Mutational analysis of a nanobody against a bacterial nucleotidyl transferase domain

The target is a bacterial protein containing a polymerase nucleotidyl transferase domain. The site comprises two helical stretches and their adjoining loops, where charged side chains lie beside aromatic and aliphatic ones. The binder is a 122-residue nanobody.

Target sequence: MALKISLPQKSIHELCQRWQITELSAFGSVLRDDFHPNSDIDLLVTFSPTSDWGLLEHIEIQQELESILGRKVDLISKRAIERSQNWIRRQEILSTAQKIYAQQS

Starting binder sequence: QVQLQESGGGLVQPGGSLRLSCAASGFTSGVLSMYWVRQAPGEGREWVSVIFLSSGSTYYADSVKGRFTIARDNVKNTLYLLMDSLKSDDTAVYYCAAPVVDSRTKLVRRHWGQGTQVTVSS

Co-folded model of the target and the binder:
């Protein structure tokens, strides 16, 4: 699968470093031919284990990504998906997600 | 050095009102949002309300929606929480918090105030 949008890689990289994000991946319609100018962008996020971000910081990060990408973002914890009892959704998302950022160690 | 200082707490009867203030000092221009949490005796911290500074969007916990209003004075760099229709369940220490981008490290750090006590008793 390939992204249907050009990403501002520098801005995404800087955001991920500021928030101690270790992995950011795209999934859903942004990887498919049915993606259009009003489509939301679905993202999976993994944070450093040393970070302790709550709901309010999650919303802040989502809004910063929306500003960077110019459209609505649905930011979902990868760990929450991995723990989901909805195995069909879990399998679909995890098998199709494409990394757009990974922290180098 | 970033500092947050709350004020405006006190003792109030049920149905009463208070206005809390959180003065921010020592900040560069890296503040992303400002928010209130509270902690009742023997309980964990519960988020109350947030304002996101770039969008101006505000949010409230269900337990306070319709009774509390968050507001910001950008000139004074001060956050307010206007609390109306107070109930005994609102008794807690109220903390102001802000995630701030540190200009030296480029990392976000969450800063906390020392808290202000709100007591609602009949």
């Amino acid at each position: 699968m390939a992204l249907k949008i050009s990403l501002p890689q520098k801005s995404i990289h800087e955001l991920c470093q500021r928030w101690q994000i270790t992995e950011l991946s795209a999934f859903g319609s942004v990887l498919r031919d049915d993606f259009h100018p009003n489509s939301d962008i679905d993202l999976l996020v993994t944070f450093s284990p040393t970070s302790d971000w709550g709901l309010l910081e999650h919303i802040e990060i989502q809004q910063e990504l929306e500003s960077i990408l110019g459209r609505k973002v649905d930011l979902i914890s990868k760990r929450a998906i991995e723990r989901s009892q909805n195995w069909i959704r879990r399998q679909e998302i995890l098998s199709t997600a494409q990394k757009i950022y990974a922290q180098q160690s | 050095q970033v500092q947050l200082q709350e004020s405006g707490g006190g003792l109030v009867q049920p149905g009463g009102s208070l206005r809390l203030s959180c003065a921010a000092s020592g900040f560069t221009s890296g503040v992303l949002s400002m928010y209130w949490v509270r902690q009742a005796p023997g309980e964990g911290r519960e988020w109350v309300s947030v304002i996101f500074l770039s969008s101006g969007s505000t949010y409230y916990a269900d337990s306070v929606k319709g009774r509390f209003t968050i507001a910001r004075d950008n000139v004074k760099n001060t956050l307010y929480l206007l609390m109306d229709s107070l109930k005994s369940d609102d008794t807690a220490v109220y903390y102001c918090a802000a995630p701030v981008v540190d200009s030296r490290t480029k990392l976000v750090r969450r800063h906390w105030g020392q808290g202000t006590q709100v007591t609602v008793s009949s």

Residues are numbered sequentially along each chain, without an antibody numbering scheme. All structures and binding changes are computed rather than measured.

In the starting design, the binder's Tyr35 (CDR1), Trp47 (framework) and Val50 (CDR2) gather around target Leu56, and Tyr35 also hydrogen-bonds to target Glu57. Binder Leu32 rests against target Trp19 and Glu60, while binder Phe52 covers target Ile59, Glu60 and Gln63. CDR3 meets target Arg18, Trp19, Asp52, Trp53 and Glu57. Each candidate is made from, and compared with, the current lead, initially this design.

1. S55T with V101D is likely, relative to the starting design, to benefit binding. In CDR3, Val101 only lies against target Arg18, whereas Asp101 forms a salt bridge with it. In CDR2, Thr55 gives up the serine's hydrogen bond to target Gln63, and binder Tyr35 gains packing against target Glu57. The new charge pair is the most plausible source of the gain, although the mutations are not separated. Both are carried forward.

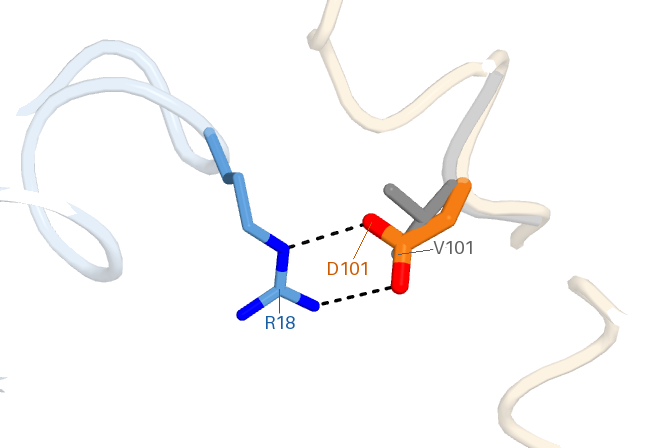
V101D beside target Arg18, with the old side chain in gray, the new one in orange and the target in blue. Only one of the repeated predictions is pictured each time, with dashes for its possible hydrogen bonds; the text follows the consensus of the predictions, so the two can differ.

2. For L53W with S57A, the prediction is, in a word, worse. Neither CDR2 position makes lasting contact with the target before or after mutation, but binder Ser33 loses a hydrogen bond to target Glu60. An indirect effect on the neighboring CDR1 loop is possible. The current lead is kept.

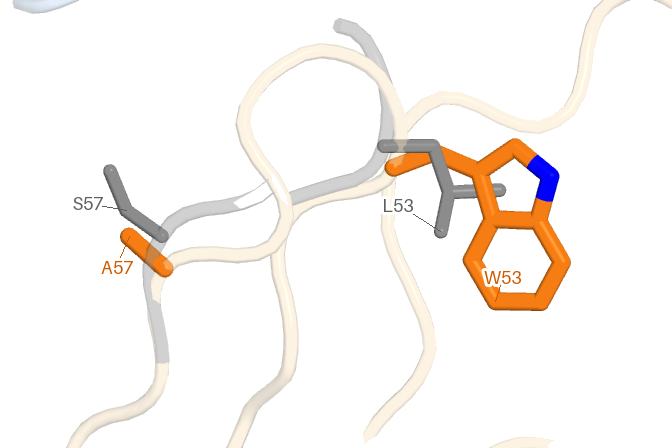
L53W and S57A, with no target residue near enough to be drawn.

3. P99N modifies CDR3, and the predicted affinity rises. Pro99 only grazes target Trp19, whereas Asn99 sits against target Glu57 and hydrogen-bonds to it. An amide can donate a hydrogen bond to a carboxylate, which proline cannot, and this appears to outweigh the lost packing of binder Tyr35 and Trp47 against target Glu57 and Leu55, respectively. This candidate becomes the current lead.

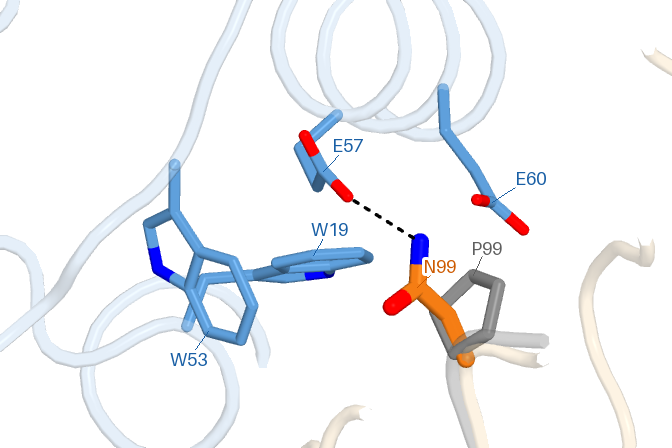
P99N with target Trp19, Trp53, Glu57 and Glu60.

4. If F52Y, Y59F, V108D and R110T are introduced, the computed verdict is severe impairment. The binder cannot be placed reliably, so its new contacts are unknown. In the current lead, Val108 lies against target Arg18, Trp19 and Trp53, a setting that probably suits a carboxylate poorly. Binder Arg110 forms salt bridges with target Asp52 and Glu57, which threonine cannot reproduce. The two CDR2 mutations may also contribute, and none of the four is kept.

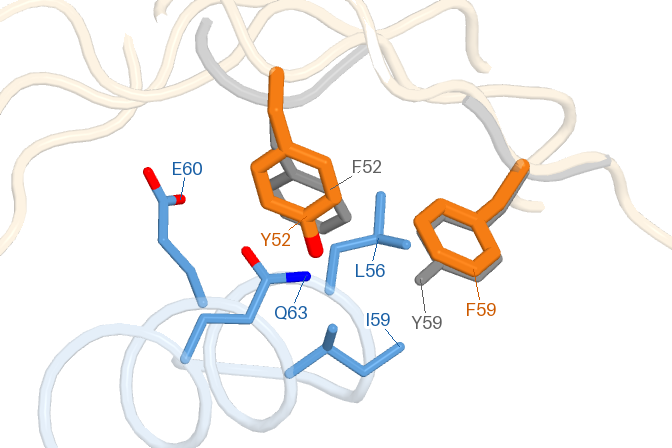
F52Y and Y59F laid onto the current lead's pose, with target Leu56, Ile59, Glu60 and Gln63.

5. If the binder undergoes V31I, its complex is expected to form about as readily. This CDR1 residue has no persistent target contact as either valine or isoleucine. Binder Val108 loses its packing against target Trp53, at no evident cost. The current lead is unchanged.

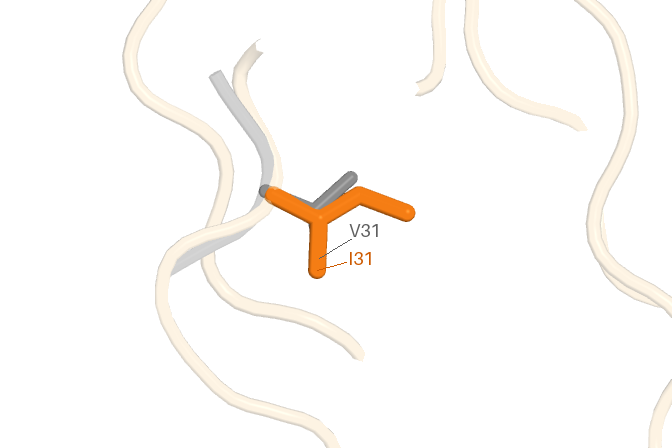
V31I, with no target residue within drawing distance.

6. S57T leaves the modelled binder about as sticky toward the target as before. Neither side chain steadily engages the target from this CDR2 position, so the added methyl group seems to have little to act on. Ser57 stays.

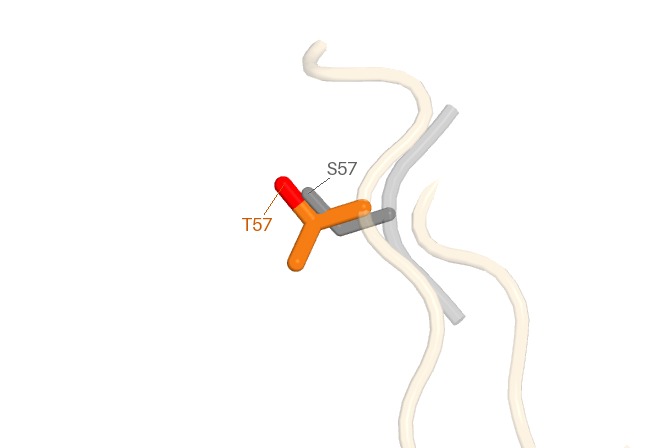
S57T, with no target residue close enough to show.

7. The combination of S33G, D101S, L107F and R110K is predicted to be strongly detrimental to binding. Gly33 lacks the hydroxyl of serine, and the hydrogen bond to target Glu60 disappears. Ser101 only brushes target Arg18, without a salt bridge. Lys110 preserves the contacts with target Trp53, Glu57 and the Asp52 backbone but loses the salt bridge to Asp52, while binder residue 107 shifts from target Arg18 to Gln17. The accumulated polar losses probably explain the result, and the candidate is dropped.

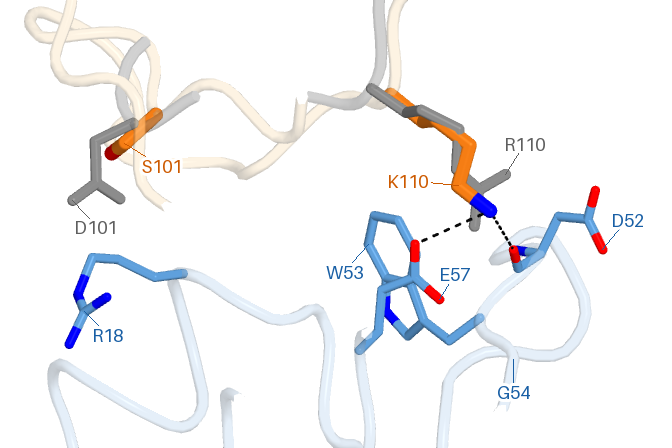
R110K and D101S with target Arg18, Asp52, Trp53, Gly54 and Glu57.

8. For T55N, S57A, N99I and D101N together, the prediction is, in short, far worse. Ile99 lies against target Trp19 and Glu57 but offers no side-chain hydrogen bond. Asn101, similar to aspartate in shape but uncharged, hardly reaches target Arg18. Contacts at the two CDR2 positions remain marginal or absent, which points to the CDR3 mutations as the likelier cause. The current lead stands.

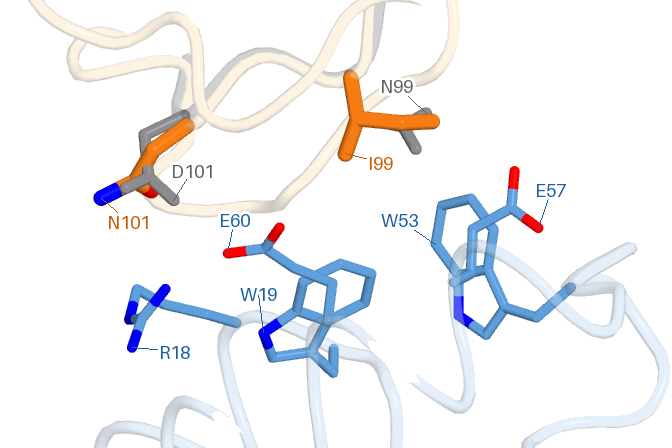
N99I and D101N with target Arg18, Trp19, Trp53, Glu57 and Glu60.

9. T55S, S57T, N99L and D101V modify the binder, and its computed affinity falls. Leu99 contacts target Trp19 and Glu57 without the hydrogen bond, and Val101 contacts target Arg18 without the salt bridge. Binder Ser33 also loses its bond to target Glu60, while the CDR2 positions behave as before. Nonpolar packing again appears a poor substitute for matched polar groups, and nothing is carried forward.

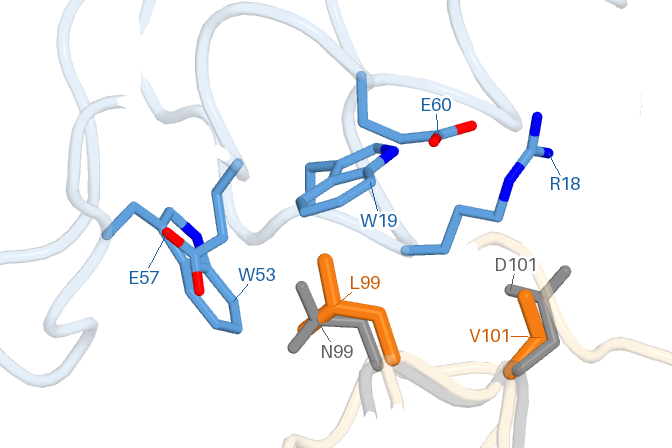
N99L and D101V with target Arg18, Trp19, Trp53, Glu57 and Glu60.

10. If S54G is introduced, the predicted verdict for binding is essentially no change. Neither serine nor glycine holds a target contact at this CDR2 position, consistent with a dispensable side chain. The current lead is retained.

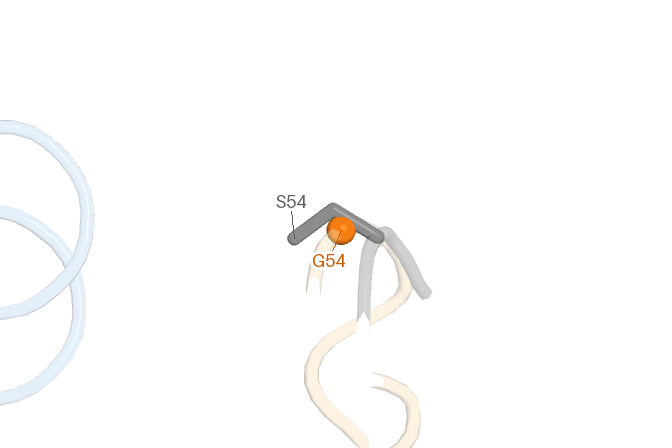
S54G, with no target residue near enough to appear.

11. If the binder undergoes T55I, the complex is predicted to form about as readily. Thr55 is only just in reach of target Gln63, and the larger isoleucine settles against it. Hydrocarbon contact with this polar side chain apparently adds little, and the mutation is not adopted.

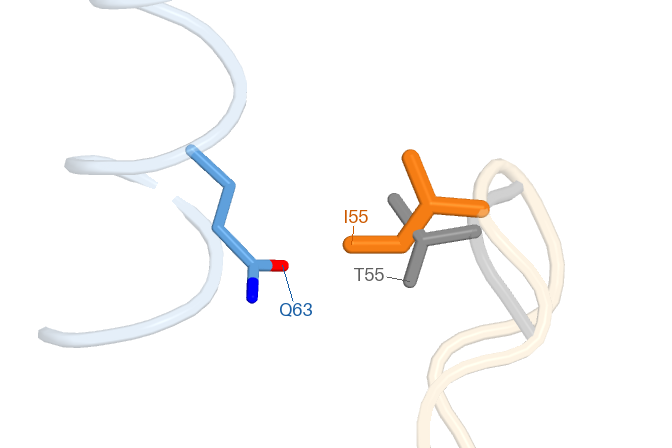
T55I beside target Gln63.

12. S54G, T58I, V100A and L107K render the modelled binder stickier toward the target. In CDR3, Leu107 lies against target Arg18, whereas Lys107 lies against target Gln20. The other three positions have no regular target contact before or after. Elsewhere, binder Phe52 gains contact with target Leu56, and binder Thr55 now packs against and hydrogen-bonds to target Gln63. CDR2 may therefore be seated more closely, but no single mutation can be credited. All four enter the current lead.

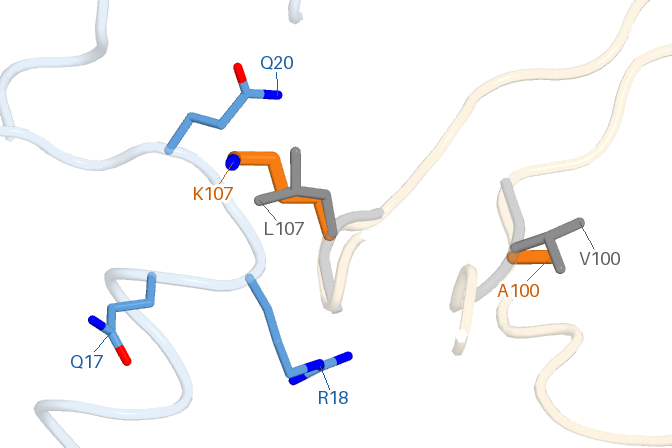
L107K and V100A with target Gln17, Arg18 and Gln20.

13. S57T is likely, relative to this new lead, to be neutral for binding. Binder position 57 now skims target Gln63, but threonine engages it no more than serine does. Ser57 is again retained.

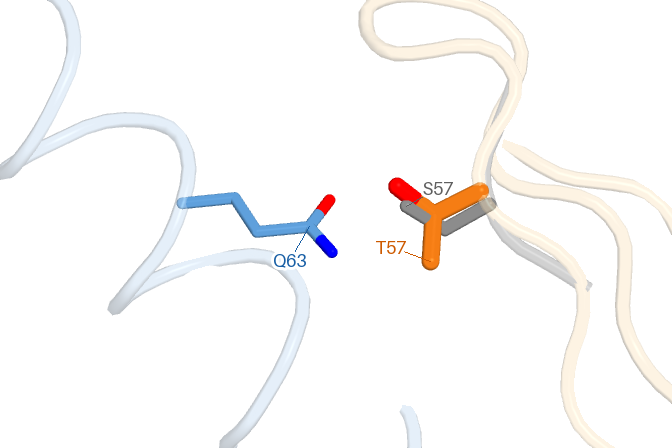
S57T beside target Gln63.

14. For I58T, N99K, D101F and K107L, the prediction can be summed up as far worse. Lys99 gains salt bridges to target Glu57 and Glu60, but Phe101 trades the salt bridge to target Arg18 for packing. Leu107 returns to that arginine, and binder residue 58 stays out of contact. Binder Tyr35 loses its hydrogen bond to target Glu57, and target Gln63 loses both the packing of binder Phe52 and the hydrogen bond from binder Thr55. The new charge pairs seem unable to offset these losses, and the candidate is set aside.

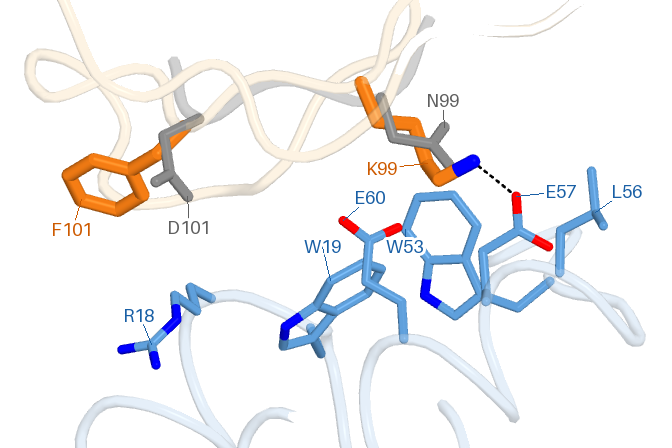
N99K and D101F with target Arg18, Trp19, Trp53, Leu56, Glu57 and Glu60.

15. L32F, Y59R, V108T and R110Y modify the binder, and its predicted affinity falls sharply. No dependable binding geometry emerges, so only the former contacts can be interpreted. Tyr110 cannot supply the arginine's charge to target Asp52 and Glu57, Thr108 adds polarity where valine meets the target's tryptophans, and Phe32 enlarges a residue already against target Trp19. Binder Tyr59 is peripheral, though its replacement may also matter. The current lead is kept.

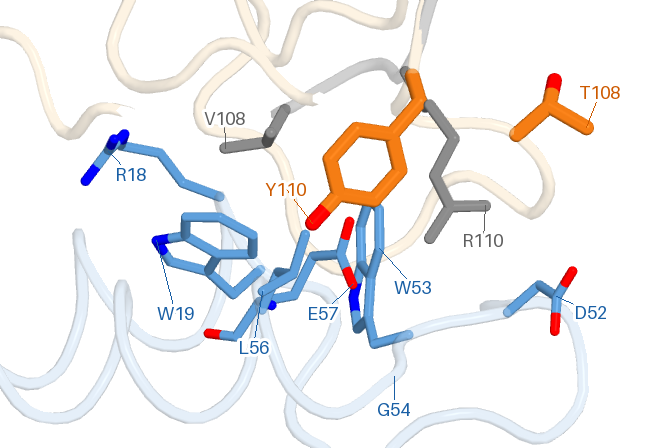
R110Y and V108T laid onto the current lead's pose, with target residues including Arg18, Trp19, Asp52, Trp53 and Glu57.

16. If N99P and K107L are introduced, restoring two starting residues, the computed verdict is impairment. Pro99 loses the hydrogen bond to target Glu57 and scarcely contacts it, while Leu107 lies against both target Arg18 and Gln20. The hydrogen bonds from binder Ser33 and Thr55 to target Glu60 and Gln63 also disappear, as does the contact of binder Phe52 with target Leu56. The result agrees with candidate 3, and neither reversion is kept.

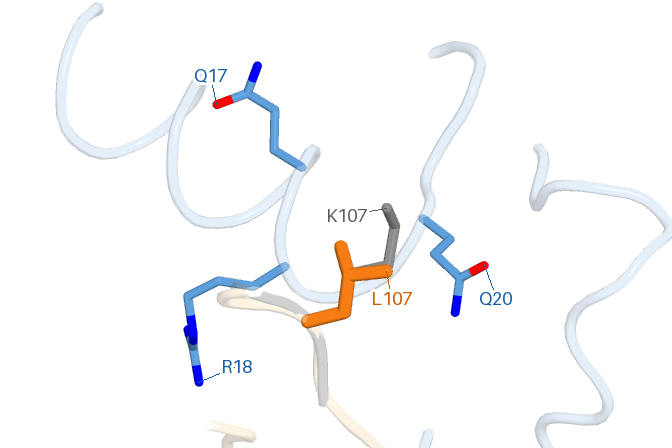
K107L with target Gln17, Arg18 and Gln20.

17. The combination of Y35D, F52Y, Y59G and K107F is predicted to be highly detrimental to binding. The modelled complex is too uncertain to assign contacts. Y35D removes a ring that covers target Leu56 and puts a negative charge where tyrosine hydrogen-bonds to target Glu57, plausibly causing repulsion. F52Y adds a hydroxyl to a central packing residue, as in candidate 4, but is never tested alone. The shares of Y59G and K107F are likewise unresolved, and the current lead stands.

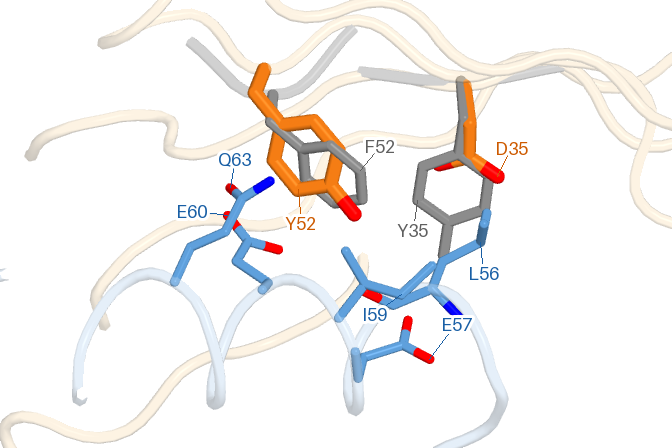
F52Y and Y35D laid onto the current lead's pose, with target Leu56, Glu57, Ile59, Glu60 and Gln63.

The best design is candidate 12, which carries S54G, S55T, T58I, P99N, V100A, V101D and L107K. It is predicted to bind far better than the starting design, and its interface is modelled with confidence.

Final binder sequence: QVQLQESGGGLVQPGGSLRLSCAASGFTSGVLSMYWVRQAPGEGREWVSVIFLGTGSIYYADSVKGRFTIARDNVKNTLYLLMDSLKSDDTAVYYCAANADDSRTKKVRRHWGQGTQVTVSS

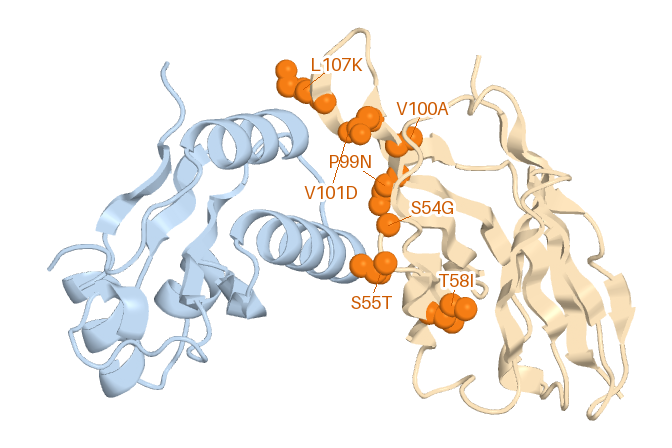
The final complex, with the target in pale blue, the binder in pale orange and side chains that differ from the start as orange spheres.

The predictions favor a binder that combines hydrophobic packing with specific polar partners. Binder Tyr35, Trp47, Val50 and Phe52 enclose target Leu56. Binder Leu32 and Val108 cover target Trp19, and Val108 also meets target Trp53 and forms a backbone hydrogen bond with target Arg18. Aromatic or aliphatic side chains appear to suit these positions.

Among the polar positions, the predictions favor aspartate at binder 101 opposite target Arg18, asparagine at 99 opposite target Glu57, and arginine at 110 spanning target Asp52 and Glu57, supported by serine at 33 opposite target Glu60. Only the benefit of Asn99 is isolated by a single mutation. Lys107 belongs to an improving combination, and the single mutations at binder positions 31, 54, 55 and 57 make little difference.

The predictions disfavor combinations that remove the charge at binder 101, replace Arg110 even with lysine, put a nonpolar residue or lysine at 99, or add polarity at 35, 52 or 108. An added contact, even a salt bridge, is best judged together with the contacts lost around it.